Side-chain requirements of a nanobody modelled against a DUF4258 domain-containing protein

The starting design is a nanobody set against a DUF4258 domain-containing protein from Geminocystaceae. All structures and outcomes here are computational predictions, and none comes from an assay.

Target: MSGYFWTKHALSRINERSEIKELWVIDCIENPDKTKLEVDEAGDKIHYYKRIVDFDNRVLEVIVSANSTPPRIISLFFNRNLRNKL

Starting nanobody: QVQLQESGGGLVQAGGSLRLSCAASGSISDRNLWTWYRQAPGKQREWVATMAGGGNLHYASSVEGRFTLSRDNAKNTVYLQMNSLKPEDTAVYYCNLWQRGQQYWGQGTQVTVSS

Here is the predicted structure of the unmutated complex.
């Protein structure tokens, strides 16, 4: 599949959400509209945001652990709060 | 199909500066993610800094304000400018590139900061 590493949680989320295409996740990480660093004692995380034009302009949020080697996709979802604000 | 080569490491006294380079060969996308990691003796590899698309830069708290990412698109090279170096910065520094659904690693460059 892709060369990205996924946690079991992230794989479960993409399987539960059949509407999320893996190419959208890759595009979100590689060409985001916005990013945000979350500083955390358990490990820093980078949040990637991308408006998905082909899916009603919904905002996909992908969370990647920064401190794992290699970094891993740990969560993903559509962020309803950002749909009109991104 | 992509190869990464780090350079610029060496021995420097505390308070000094070094600039690391990560040069990429092969087909390089304009949509990518560059990350620096480091690994000190006896420790796990840790994140240092990330250059995401759109000029988004993020740094680990231990290096923020001292390290700066930059890029030379003509040379397909990213740089890590390291200022105010501390002995705690001693490590092998690794470059990682994510593009087109794949990731690539360099072999690392040693940075040694003496007190």
């Amino acid at each position: 599949m892709s060369g990205y590493f996924w946690t079991k949680h992230a794989l479960s989320r993409i399987n539960e959400r059949s509407e999320i295409k893996e190419l959208w996740v890759i595009d979100c990480i590689e060409n985001p509209d916005k990013t945000k660093l979350e500083v955390d004692e358990a490990g820093d995380k980078i949040h990637y945001y991308k408006r998905i034009v082909d899916f009603d302009n919904r905002v996909l949020e992908v969370i990647v652990s920064a401190n794992s080697t290699p970094p891993r996709i740990i969560s993903l979802f559509f962020n309803r709060n950002l749909r009109n604000k991104l | 199909q992509v190869q990464l080569q780090e350079s610029g490491g060496g021995l420097v006294q505390a308070g000094g500066s070094l600039r690391l380079s990560c040069a990429a060969s092969g087909s390089i996308s304009d949509r990518n993610l560059w990350t620096w990691y480091r690994q000190a003796p006896g420790k796990q590899r840790e994140w240092v800094a990330t250059m995401a698309g759109g000029g988004n830069l993020h740094y680990a708290s231990s290096v923020e304000g001292r390290f700066t990412l930059s890029r030379d698109n003509a040379k397909n090279t990213v740089y890590l400018q390291m200022n105010s170096l501390k002995p705690e910065d001693t490590a092998v520094y690794y470059c990682n590139l994510w593009q087109r659904g794949q990731q690539y690693w360099g072999q690392g460059t040693q940075v040694t900061v003496s007190s």

Numbering is sequential along each chain rather than by an antibody scheme. CDR1 meets the target near the helix bearing Asp27 and Glu30, while CDR2 lies against strands bearing Thr35, Leu37 and Ile46. CDR3 reaches the target's Gly3, Tyr4, Glu30, Pro70 and Pro71, and framework residues, including Trp47 and Trp105, extend the interface. Each round alters the incumbent, the best design so far, and is judged against it.

1. Leu33Ser/Gln103Lys replaces a CDR1 leucine resting on target Tyr48 and a CDR3 glutamine resting on target Pro70. The pair is predicted to be severely damaging. No reliable binding pose emerges. Lost nonpolar packing or the added charge could be responsible, but the effects cannot be separated.

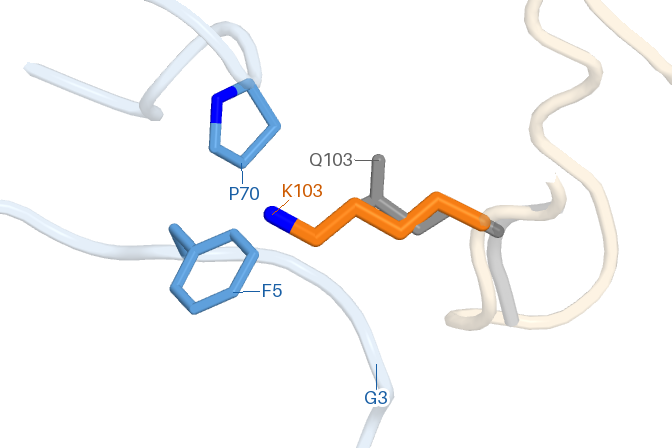
Gln103Lys, overlaid on the earlier pose near target Gly3, Phe5 and Pro70, with the old side chain gray, the new one orange and target residues blue. Only one of the repeated predictions is pictured each time, with dashes for its possible hydrogen bonds; a bond that most other predictions lack is treated as absent in the text.

2. Gly53Lys puts a long, charged side chain where a CDR2 glycine grazes target Glu30 and Pro32. The substitution is predicted to be very damaging. The nanobody cannot be placed with confidence, perhaps because the site lacks room for lysine despite the acidic neighbour.

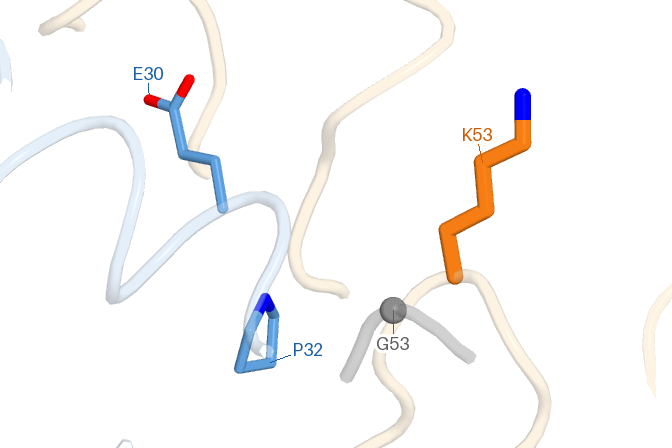
Gly53Lys, overlaid on the earlier pose beside target Glu30 and Pro32.

3. Trp98Ile changes the CDR3 tryptophan that lies against target Tyr4 and Pro71. Heavy damage is predicted, and the complex has no dependable arrangement. Isoleucine is hydrophobic, but its short, branched shape may fit this surface poorly.

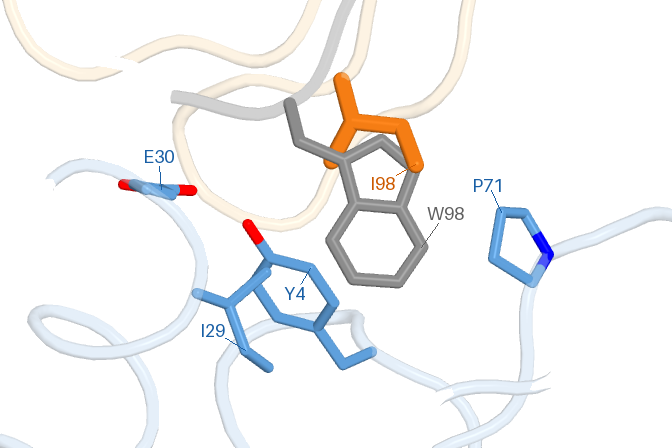
Trp98Ile with target Tyr4, Ile29, Glu30 and Pro71.

4. Tyr59Lys/Gln103Ala combines a CDR2 position that brushes target Leu37 with the glutamine on target Pro70. Together they are predicted to be strongly damaging. Lys59 still brushes Leu37, whereas Ala103 keeps no consistent contact. The lost packing is a plausible cause, although this round cannot assign blame.

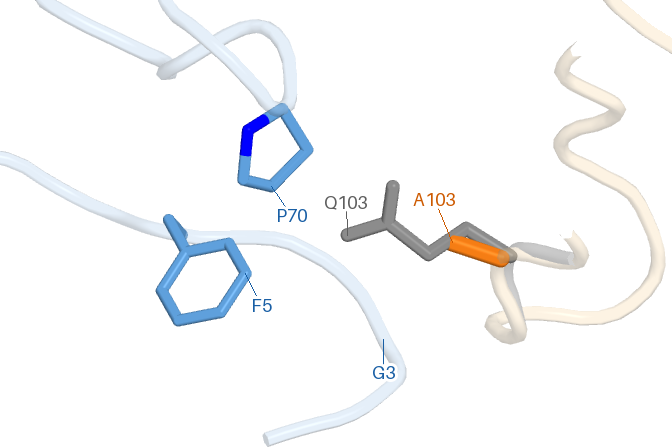
Gln103Ala with target Gly3, Phe5 and Pro70.

5. Gln102Met alters a CDR3 residue in marginal contact with target Gly3 and Tyr4. It is predicted to be tolerated, leaving the design essentially level with the incumbent, which is retained. Methionine only skims Gly3, suggesting that neither side chain contributes much.

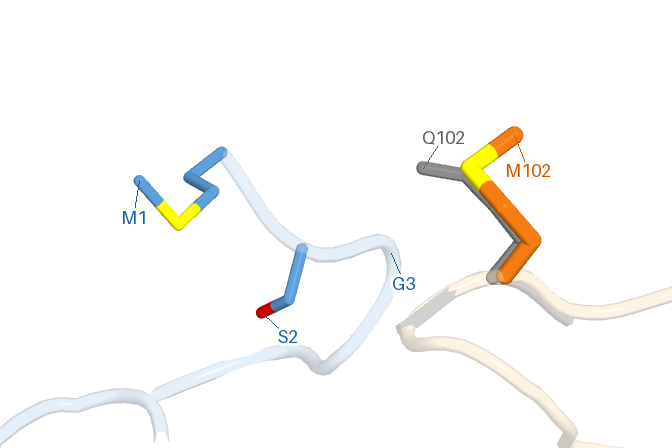
Gln102Met with target Met1, Ser2 and Gly3.

6. Arg31Gln/Asn32Ser changes adjacent CDR1 residues. The arginine forms a salt bridge with target Asp27 and leans on target Asn31, while the asparagine hydrogen-bonds to target Glu30, backbone to backbone. The prediction is severely damaging, with no credible pose. Removing the positive charge or reshaping the loop might each contribute.

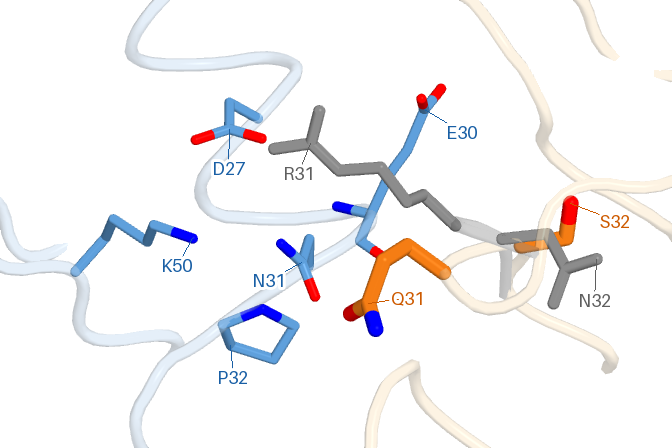
Arg31Gln/Asn32Ser, overlaid on the earlier pose near target Asp27, Glu30, Asn31 and Pro32.

7. Gln103Ala, now alone, shortens the side chain resting on target Pro70. This too is predicted to be highly damaging, and the pose becomes uncertain. The substitution is therefore harmful without Tyr59Lys, probably because a methyl group cannot reach the proline ring.

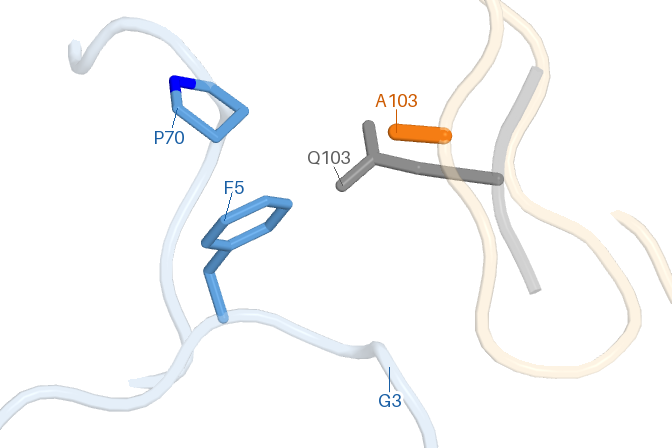
Gln103Ala beside target Gly3, Phe5 and Pro70.

8. Trp98Met/Gln102Val replaces both the tryptophan on target Tyr4 and Pro71 and the glutamine grazing target Gly3 and Tyr4. The combination is predicted to be very damaging. Without a trustworthy pose, no contacts explain the result, and neither substitution can be singled out.

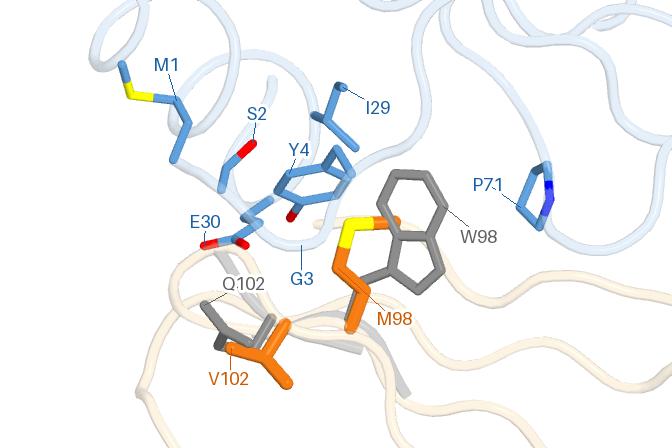
Trp98Met/Gln102Val, overlaid on the earlier pose near target Gly3, Tyr4, Ile29 and Pro71.

9. Trp98Tyr offers target Tyr4 and Pro71 a smaller, hydroxyl-bearing ring in place of the indole. The exchange is predicted to be strongly damaging. No convincing complex forms, so aromatic character alone appears insufficient here.

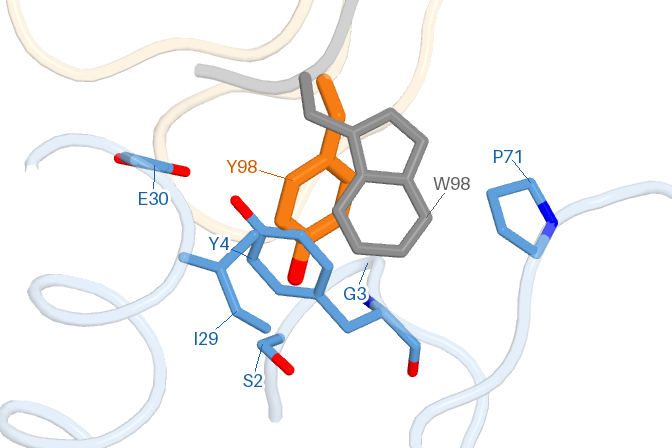
Trp98Tyr, overlaid on the earlier pose near target Tyr4, Ile29, Glu30 and Pro71.

10. Asn32Lys/Thr50Asn alters the CDR1 residue whose backbone bonds to target Glu30 and a CDR2 threonine packed against target Ile46. Severe damage is predicted. Lys32 preserves the backbone bond and binder Gly53 gains one to Glu30, but Asn50 merely grazes target Ile46 and Tyr48, and binder Asn56 loses its hydrogen bond to target Thr35. A looser hold on the strands may be the cause, though neither substitution is isolated.

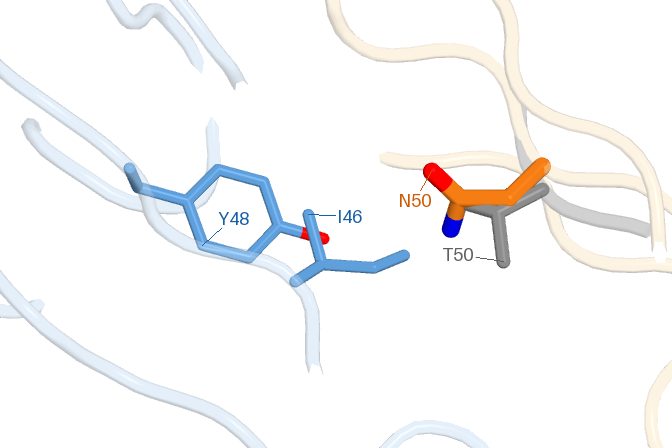
Thr50Asn with target Ile46 and Tyr48.

11. Gly53Ala/Tyr59Asp changes CDR2 residues that lightly touch the target, the first at Glu30 and Pro32 and the second at Leu37. The pair is predicted to be heavily damaging, leaving the placement unresolved. As in round 2, position 53 may lack space for a side chain, but the aspartate could equally be at fault.

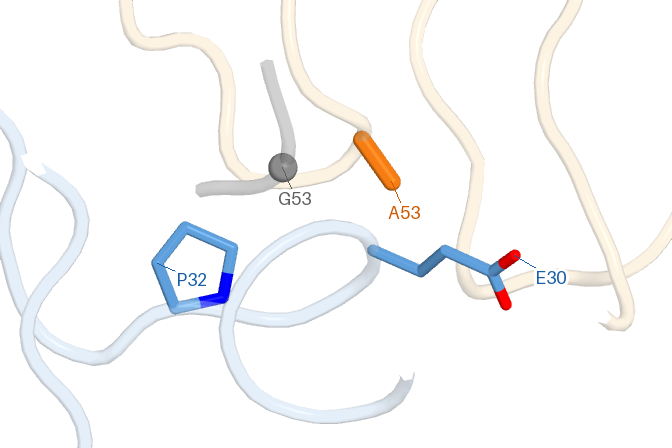
Gly53Ala, overlaid on the earlier pose beside target Glu30 and Pro32.

12. Leu33Phe enlarges the CDR1 side chain that sits against target Tyr48. The result is predicted to be very damaging, with no reliable pose. Read alongside round 1, this suggests a site fitted to leucine's size and shape.

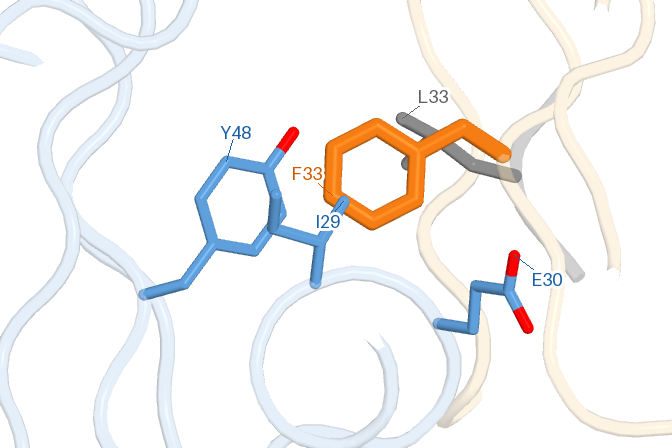
Leu33Phe, overlaid on the earlier pose near target Ile29, Glu30 and Tyr48.

13. Trp98Phe presents a plain benzene ring to target Tyr4 and Pro71, where the tryptophan packs. It is predicted to be severely damaging, and the nanobody again lacks a secure placement. Tyrosine's hydroxyl is thus unlikely to explain round 9 by itself, and the ring's shape may matter more.

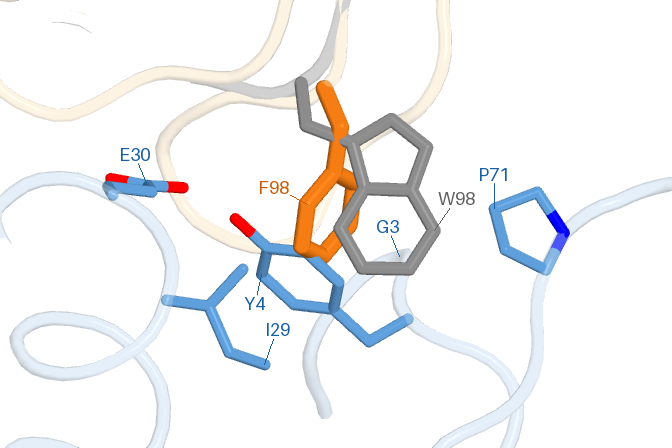
Trp98Phe, overlaid on the earlier pose near target Tyr4, Ile29, Glu30 and Pro71.

14. Gly101Tyr replaces a CDR3 glycine whose backbone hydrogen-bonds to target Glu30 and to the backbone of target Gly3. The substitution is predicted to be highly damaging. No dependable pose remains, possibly because these bonds require a close approach or a backbone conformation that tyrosine cannot accommodate.

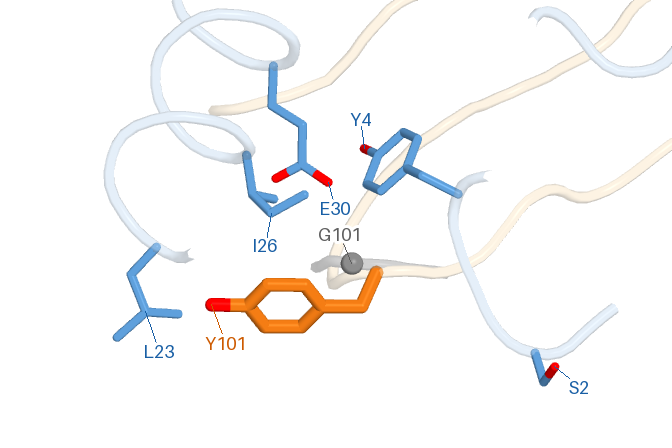
Gly101Tyr with target Ser2, Tyr4, Leu23, Ile26 and Glu30.

15. Arg31Lys/Asn56Asp changes the arginine that pairs with target Asp27 and touches target Asn31, together with the CDR2 asparagine that bonds to and packs against target Thr35. The pair is predicted to be advantageous and becomes the incumbent. Lys31 gives up the salt bridge and rests against target Glu30 and Asn31. Asp56 keeps a hydrogen bond to Thr35 and also engages its backbone, while binder His58 ceases to pack on that threonine. A carboxylate is a good acceptor and may anchor CDR2 more firmly, but the credit cannot be divided.

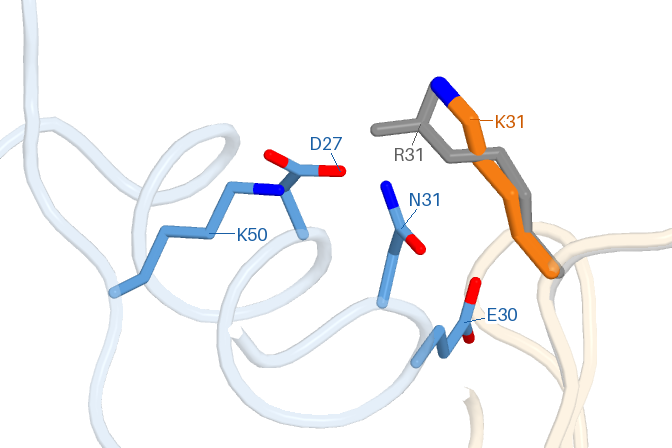
Arg31Lys with target Asp27, Glu30, Asn31 and Lys50.

16. Trp98Met is made in the new incumbent, where the tryptophan contacts target Tyr4, Ile29 and Pro71. It is predicted to be advantageous and is carried forward. Methionine keeps Tyr4 and Pro71, relinquishes Ile29 and adds target Gly3. In the framework, Tyr37 leaves Pro71 and hydrogen-bonds to the backbone of target Ser68, while Trp47 gains packing and a backbone hydrogen bond with target Asn67. Binder Lys31 no longer packs against target Glu30. A flexible, unbranched chain may let the nanobody settle in a way that isoleucine and the smaller rings do not. The contrast with round 8 could reflect either Gln102Val there or the presence of Lys31 and Asp56 here.

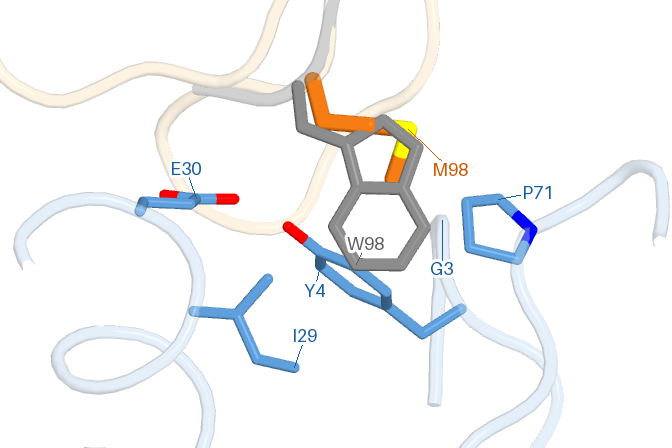
Trp98Met with target Gly3, Tyr4, Ile29, Glu30 and Pro71.

The best design overall carries Arg31Lys/Asn56Asp/Trp98Met. It is predicted to be far better than the starting nanobody, with a confidently modelled interface.

Final nanobody: QVQLQESGGGLVQAGGSLRLSCAASGSISDKNLWTWYRQAPGKQREWVATMAGGGDLHYASSVEGRFTLSRDNAKNTVYLQMNSLKPEDTAVYYCNLMQRGQQYWGQGTQVTVSS

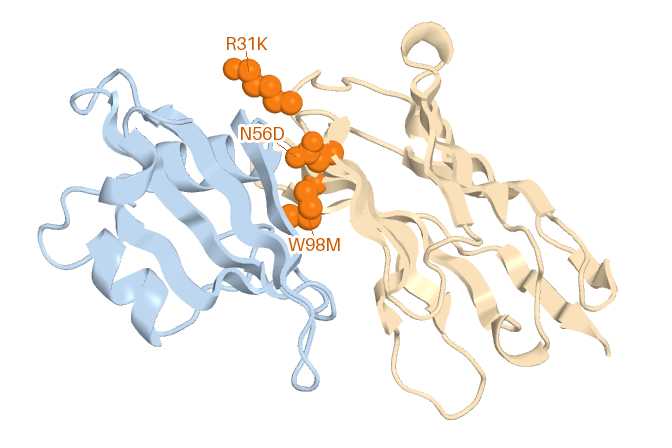
The final complex, with the target pale blue, the binder pale orange and side chains that differ from the start as orange spheres.

For this target, the predictions favor a binder that preserves backbone hydrogen bonds from Asn32, Arg100 and Gly101 to target Glu30, and from Gly101 to target Gly3. Along the strands, they favor leucine at binder position 33 against Tyr48, threonine at 50 against Ile46, and Asp56 and His58 as hydrogen-bonding partners for Thr35. Lysine serves at binder position 31 without a salt bridge, although it is tested only alongside Asp56. In that background, flexible methionine at 98 suits the target's Gly3, Tyr4 and Pro71. Binder Gln103 should keep its reach to target Pro70, with framework Tyr37, Trp47 and Trp105 covering the target loop from Ala66 to Thr69.

The predictions disfavor bulky replacements for binder Gly53 and Gly101, phenylalanine at 33 and alanine at 103. They also disfavor isoleucine, phenylalanine and tyrosine at 98, at least in the starting background.